Designing a nanobody against a DUF3298 domain-containing protein

The target is a DUF3298 domain-containing protein from a Bacteroidales bacterium, possibly just one domain of it. The binding site spans strands, helices and neighbouring loops, and mixes hydrophobic and charged side chains.

Target sequence: MSYETVKNYVLDLSSGELMSEGDIFSAGYDLALRPILQNALLEANDVKSIQELEDLGFFGVDEIMPNKNFLITDKGITYTFNKGEYSAYQLQIPQVFIPYPAVRSLLRENSIVSKLFRQQ

Starting nanobody: QVQLVESGGGLVQAGGSLRLSCAASGRTFITYNMGWFRQAQGKEREFVATITADDDSTYYTNSVKGRFTISRDDATNTVYLQMNSLKPEDTAIYYCAARRFGIGRYSTEPSDYNYWGQGTQVTVSS

Modelled complex:
């Protein structure tokens, strides 16, 4: 079996260091992001329930966690979940886009992401 | 679940300009990649331009690059195609399309797009 994987890195050009989820989100974000990630997966697959996701070949979505495999953009944050994390290998690699308004309450103040959101 | 309605087509002389609009309905518009396709009589529908949901990145087919500009306004759920320096070969029905966010930042294949408008005719006379 062969498949591709995606690993994303976010570099802070001012410091030269890689950014982590903890640099972006306030404490407790892993549990707070769960319903947001679940909803983003439902929307990305045009279904309305986790059971429907399971019918498509997803698994473990009721326990989904942010996986550090993210990118930040002008308008939001993307997550990529490689095959085998929450989906069967025959599915296209799941990727979701979360607009900043959906995570506004979870963003750290004065982070680079908060500055990007304010510029919108 | 996304409805798309194009407008702004018409007859224009070569060298002229037109601006197409695509009004989208639905709260999820902000999470969709948007595109424009066109179909000349007797030909297959072909890719024109796309704009991404996450950062407004754009990609154009070579024949329109530098002449056409795609843009989006998430506040009004509208996508635009500004068409400058029009040529007779730009004559076609132009379609707005929406694609769910996912791997493959840009897609030029009509089959990758989930929702389509009815089309608006652009005719460029010589």
């Amino acid at each position: 079996m062969s498949y591709e994987t995606v690993k994303n890195y976010v570099l802070d050009l001012s410091s030269g260091e890689l950014m982590s989820e903890g640099d972006i989100f306030s404490a407790g974000y892993d549990l707070a992001l769960r319903p947001i990630l679940q909803n983003a997966l439902l929307e990305a697959n045009d279904v309305k329930s986790i059971q429907e996701l399971e019918d498509l070949g997803f698994f473990g979505v009721d326990e989904i966690m942010p996986n550090k495999n993210f990118l930040i953009t002008d308008k939001g944050i993307t997550y990529t979940f490689n095959k085998g994390e929450y989906s069967a290998y025959q599915l296209q690699i799941p990727q979701v886009f979360i607009p900043y308004p959906a995570v506004r309450s979870l963003l750290r103040e004065n982070s680079i992401v908060s500055k990007l959101f304010r510029q919108q | 679940q996304v409805q798309l309605v194009e407008s702004g087509g018409g007859l224009v002389q070569a060298g002229g300009s037109l601006r197409l609009s695509c009004a989208a309905s639905g709260r999820t518009f902000i999470t969709y990649n948007m595109g424009w396709f066109r179909q000349a009589q007797g030909k297959e529908r072909e890719f024109v331009a796309t704009i991404t949901a996450d950062d407004d990145s754009t990609y154009y087919t070579n024949s329109v690059k530098g002449r056409f500009t795609i843009s989006r306004d998430d506040a009004t759920n509208t996508v635009y195609l500004q068409m400058n320096s029009l040529k007779p070969e730009d004559t076609a029905i132009y379609y707005c399309a929406a694609r769910r966010f996912g791997i493959g930042r840009y897609s030029t294949e009509p089959s990758d797009y989930n929702y389509w408008g009815q089309g608006t005719q652009v005719t460029v006379s010589s």

Numbering is sequential along each chain, not by an antibody scheme. All structures and binding changes here are computed predictions, not laboratory measurements. Substitutions are always in the binder, and each trial is compared with the reference, the best design so far.

1. The first substitution is F to R at position 101, in CDR3, where the ring rests against target T78, Q95, V96 and F97. It is predicted to diminish binding. The variant has no reliable pose, perhaps because a flexible, charged chain suits this partly hydrophobic patch poorly. The starting design remains the reference.

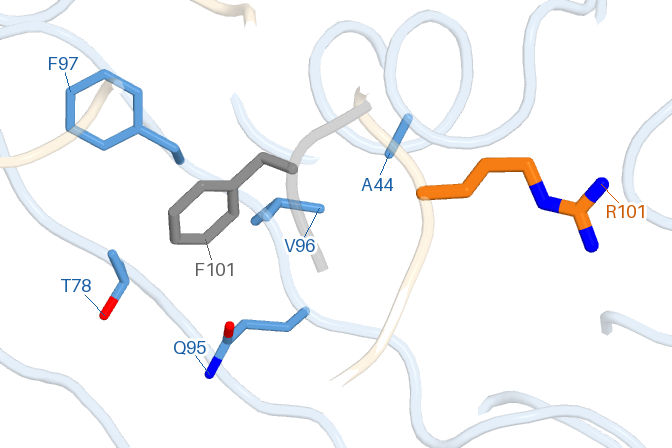
F to R at position 101, overlaid on the earlier pose near target Q95, V96 and F97, with the old side chain gray, the new one orange and the target blue. These views use one predicted model apiece and draw its polar contacts as dashes; the text goes by what most predictions agree on, which may be fewer bonds.

2. N to K at position 114 replaces a CDR3 residue with no consistent target contact. The variant ranks better and becomes the reference. Lysine reaches target D46 and forms a salt bridge, so charge pairing probably explains the improvement.

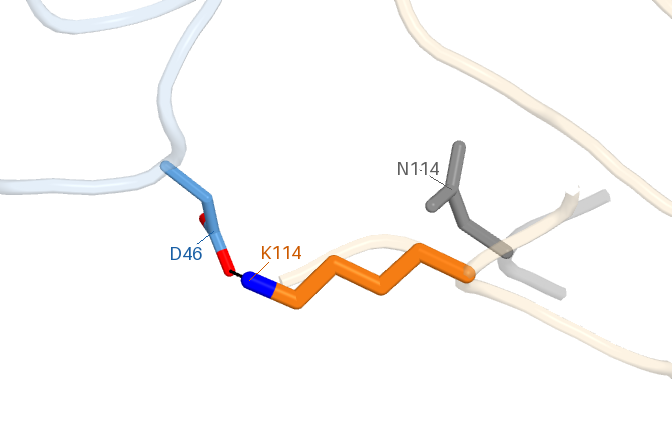
N to K at position 114, beside target D46.

3. In CDR1, I to L at position 30 reshapes a side chain lying against target P99. The result is a predicted gain, and leucine is kept. It still touches P99, while binder R100 trades a hydrogen bond to the target's A44 backbone for a salt bridge with D46. Leucine may seat the loops differently, though its own contacts do not explain the gain.

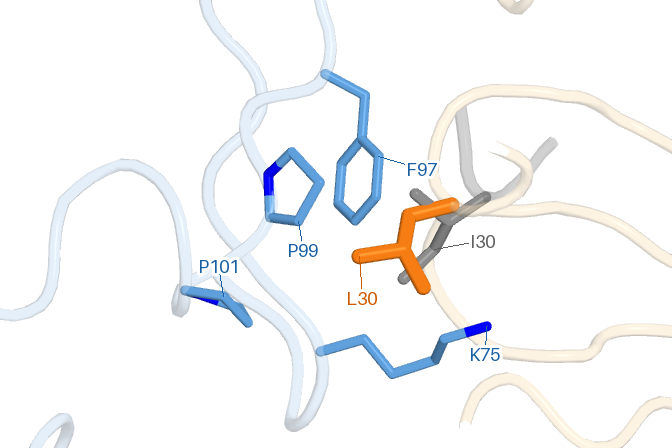
I to L at position 30, near target F97, P99 and P101.

4. R to N at position 100 removes that salt bridge from a CDR3 residue that also touches target A44. Predicted binding is essentially unchanged, so the reference stands. Asparagine still meets A44 and hydrogen-bonds to the target's E43 backbone, while binder I103 leaves target I93. A positive charge seems dispensable here.

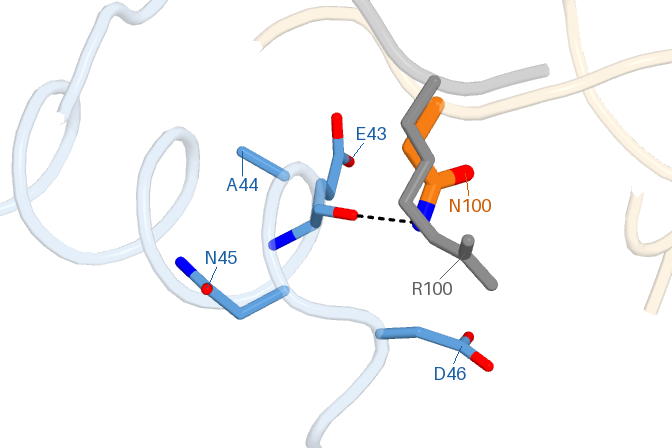
R to N at position 100, near target E43, A44 and D46.

5. D to Q at position 54 alters a CDR2 residue that touches target F97 and makes a backbone hydrogen bond to T73. This is predicted to bind worse and is dropped. Glutamine keeps both contacts and adds a hydrogen bond to target T78, so the contacts do not account for the loss. Aspartate's negative charge may matter, with target K75 in the vicinity.

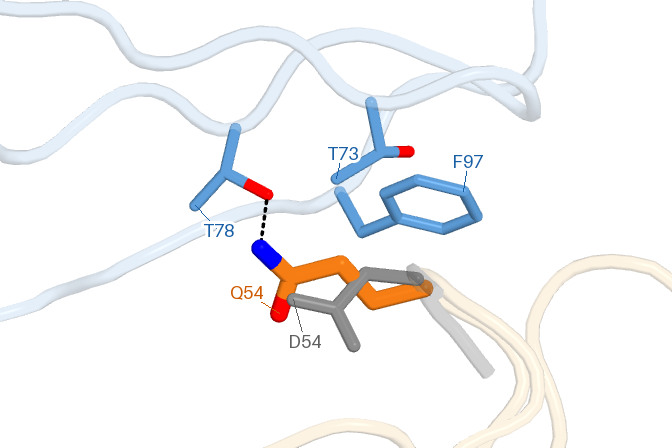
D to Q at position 54, with target T73, T78 and F97.

6. Nearby, D to G at position 56 deletes a side chain that forms a salt bridge with target K75. A large predicted loss follows, and aspartate stays. No dependable pose emerges; losing the charge pair and loosening CDR2 could both contribute.

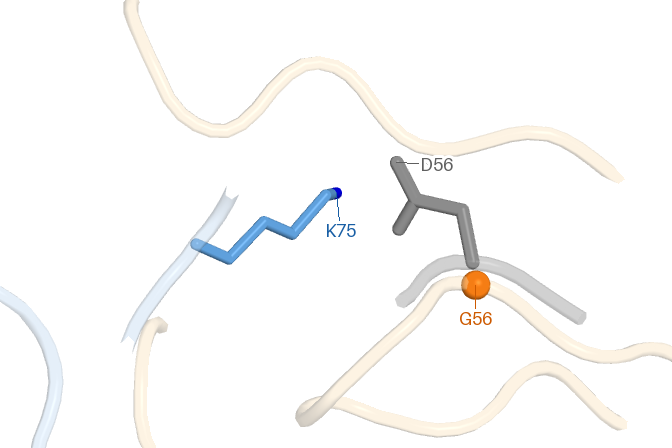
D to G at position 56, beside target K75.

7. This trial combines R to V at position 27, which only grazes target E43, with K to E at position 114, the salt-bridge partner of target D46. The pair ranks far worse and is discarded. Its placement is uncertain. Repulsion between glutamate and D46 is plausible, but the two substitutions cannot be judged separately.

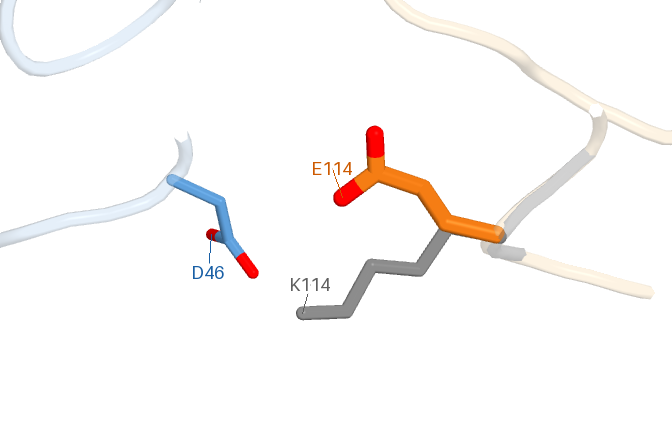
K to E at position 114, overlaid on the earlier pose beside target D46.

8. A to I at position 53 enlarges a CDR2 residue that sits against target F97 and makes a backbone hydrogen bond to K75. It is predicted to diminish binding sharply, so alanine is retained. Both contacts survive, but binder K114 no longer rests against target D46. The extra bulk may push the nanobody out of position.

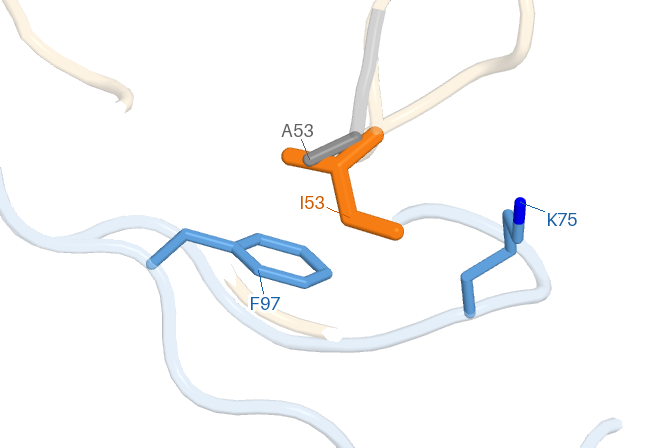
A to I at position 53, with target K75 and F97.

9. D to Y at position 56 puts an aromatic ring in place of the aspartate paired with target K75. The variant ranks worse and is set aside. Tyrosine touches K75 without a salt bridge, and binder A53 and D74 lose their bonds to that lysine. New contacts from binder T31 and D54 apparently cannot replace this polar network.

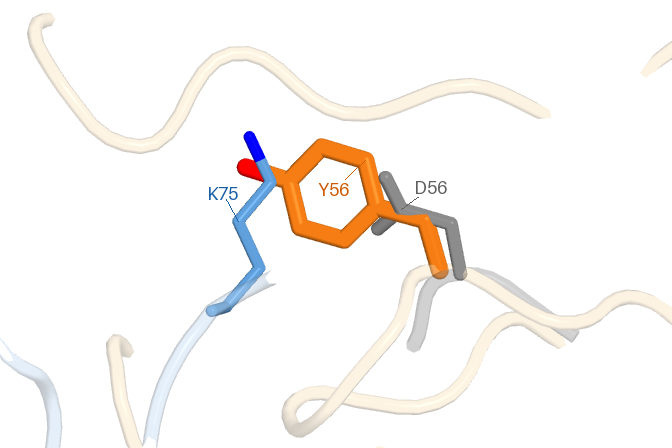
D to Y at position 56, beside target K75.

10. T to M at position 31, a CDR1 residue touching target P99, is paired with R to G at position 100, which contacts target A44 and D46. Together they are predicted to boost binding, and both enter the reference. Methionine extends to target A40 and E43 as well as P99. Glycine makes a backbone hydrogen bond to D46, and binder residues 101 to 103 gain contacts with target A44 and N45, although binder K114 loses its salt bridge. Broader packing or a closer CDR3 could be responsible; neither substitution can be credited alone.

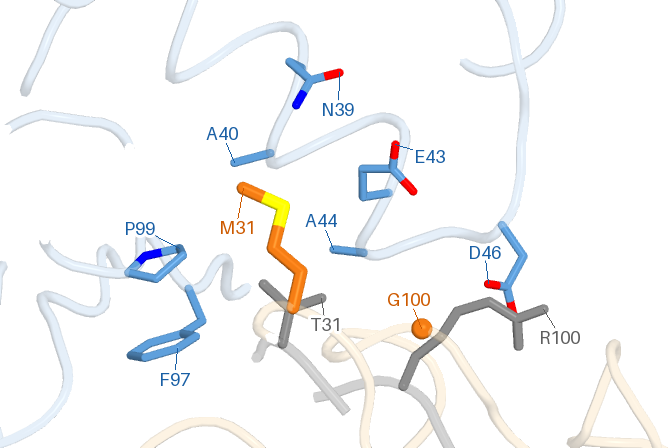
T to M at position 31 and R to G at position 100, near target A40, E43, D46 and P99.

11. A to Q at position 53 places a longer, polar chain where alanine meets target F97 and K75. This ranks far worse, and the reference is unchanged. No pose can be trusted. Since hydrophobic isoleucine also fares badly, size is a likelier problem than polarity.

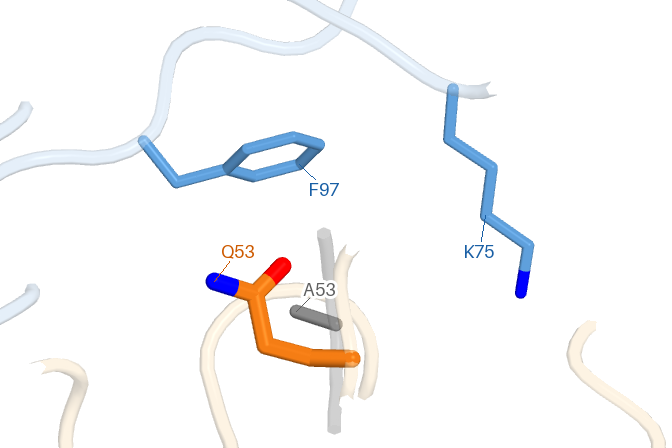
A to Q at position 53, near target K75 and F97.

12. F to L at position 101 exchanges the ring, now touching target A44, T78, Q95, V96 and F97, for a smaller aliphatic group. The predicted loss is large, and phenylalanine stays. The variant finds no convincing pose, suggesting that this patch needs a broad, flat surface as well as hydrophobicity.

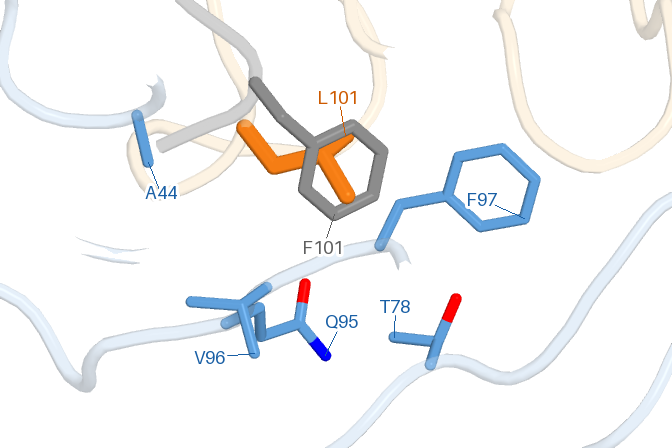
F to L at position 101, with target T78, Q95, V96 and F97.

13. I to D at position 103 adds a charge to a CDR3 residue resting on target N45. The design is predicted to bind much worse and is dropped. Aspartate instead touches target Q92 and makes a backbone hydrogen bond to Q95, while the binder loses links to A44 and D46. Partly burying a charge may be costly, and the loop appears to shift.

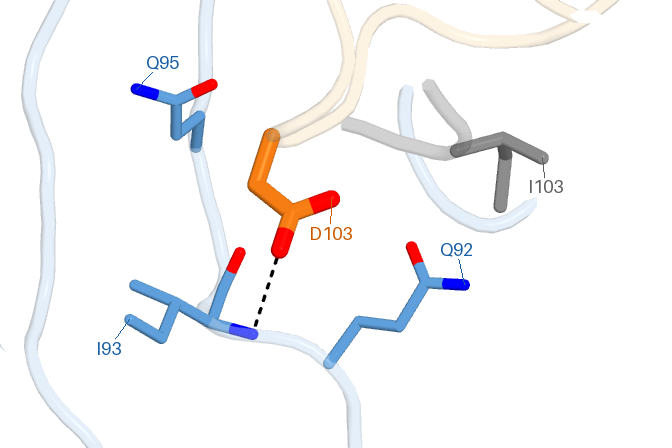
I to D at position 103, with the old binder overlaid on the new pose near target Q92, I93 and Q95.

14. G to N at position 104 gives a side chain to a CDR3 residue with no stable target contact. A predicted gain makes this the new reference. Asparagine merely brushes target Q92, but binder I103 now meets Q95 and binder Y115 hydrogen-bonds to D46, as residues 100 to 102 lose links to target D46 and A44. The benefit probably comes indirectly, through loop shape.

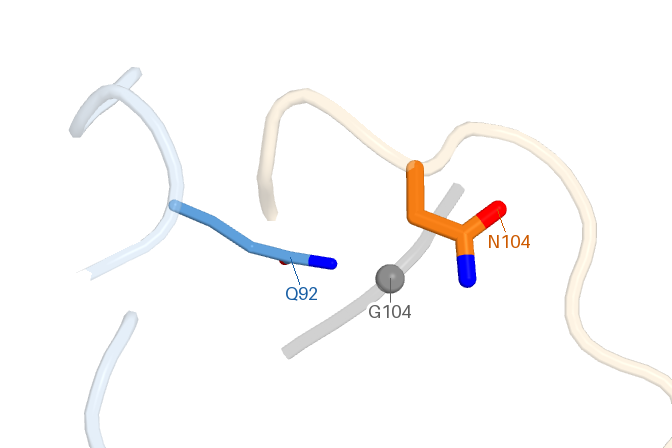
G to N at position 104, near target Q92.

15. F to Y at position 101 adds a hydroxyl to the ring lying on target T78, Q95, V96 and F97. It ranks far worse and is not kept. Tyrosine preserves those contacts and hydrogen-bonds to Q95, but binder I103 loses its contact there. The patch may accommodate phenylalanine too closely to accept an added polar group.

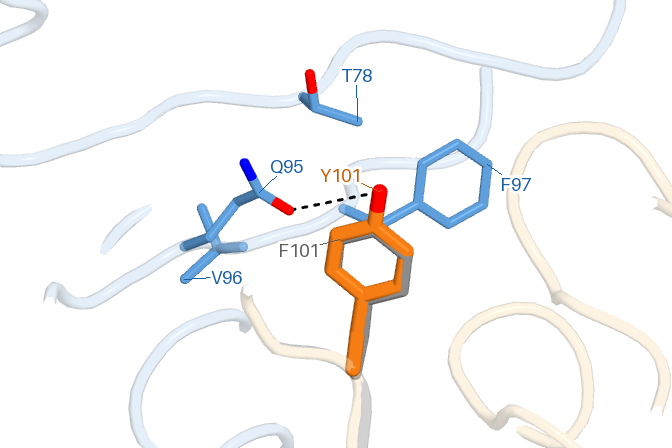
F to Y at position 101, with target T78, Q95, V96 and F97.

16. Y to I at position 32 replaces a CDR1 residue hydrogen-bonded to target E43, while D to N at position 54 neutralizes the one beside target T73 and F97. The combination brings a large predicted loss and is discarded. Isoleucine makes no lasting contact, asparagine keeps aspartate's contacts, and binder Y115 loses its hydrogen bond to target D46. The missing E43 bond, the missing charge or both could be to blame.

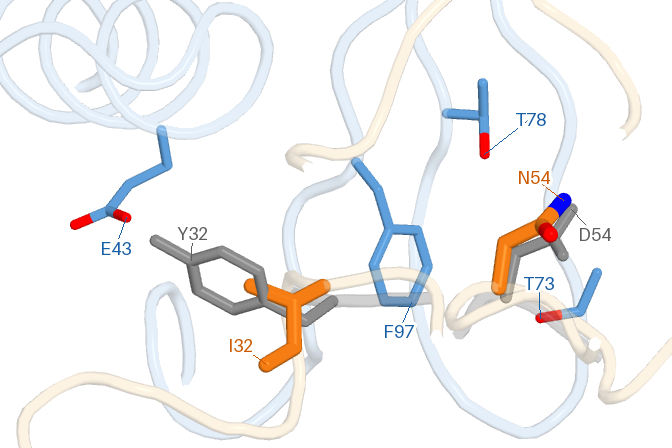
Y to I at position 32 and D to N at position 54, with target E43, T73 and F97.

17. Y to L at position 115 removes the CDR3 ring that touches and hydrogen-bonds to target D46. The variant ranks about level, so tyrosine remains. Leucine has no regular target contact, which suggests that the tyrosine's bond contributes little.

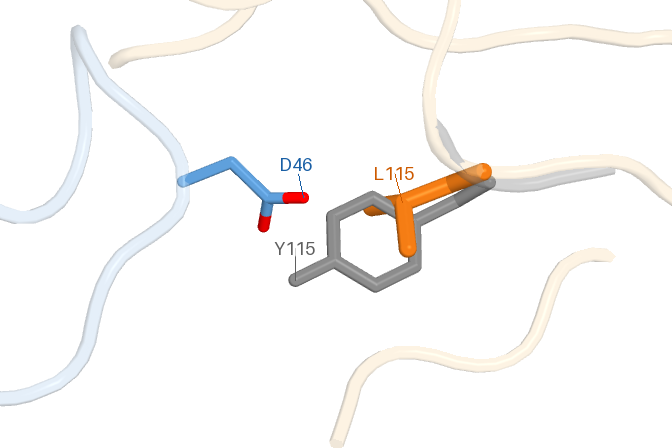
Y to L at position 115, near target D46.

The best design is the reference from trial 14, carrying L30, M31, G100, N104 and K114. It is predicted to bind far better than the start, with a confidently modelled interface.

Final nanobody: QVQLVESGGGLVQAGGSLRLSCAASGRTFLMYNMGWFRQAQGKEREFVATITADDDSTYYTNSVKGRFTISRDDATNTVYLQMNSLKPEDTAIYYCAARGFGINRYSTEPSDYKYWGQGTQVTVSS

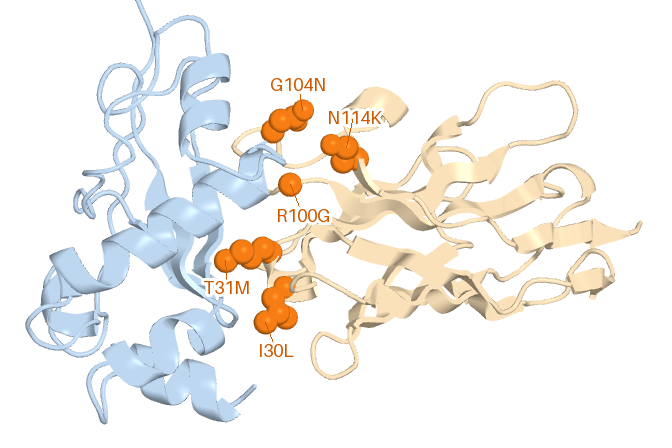
The final complex, with the target pale blue, the binder pale orange and side chains that differ from the start as orange spheres.

The predictions favor a binder centred on phenylalanine at 101, against target T78 and Q95 to F97, with hydrophobic isoleucine at 103 and asparagine at 104. In CDR2 they favor a small alanine at 53, aspartate at 54, and aspartate at 56 to pair with target K75. In CDR1 they favor leucine at 30 against target P99. Methionine at 31 with glycine at 100 is supported only as a pair, and the evidence for tyrosine at 32, facing target E43, is also shared with another substitution. Near target D46, lysine at 114 is favored, although its salt bridge does not persist, while position 115 appears tolerant.

The changes to avoid are bulk at 53, loss of the acids at 54 and 56, arginine, leucine or tyrosine at 101, and a negative charge at 103 or, less certainly, 114. An extra hydrogen bond is no guarantee of a predicted gain on this surface.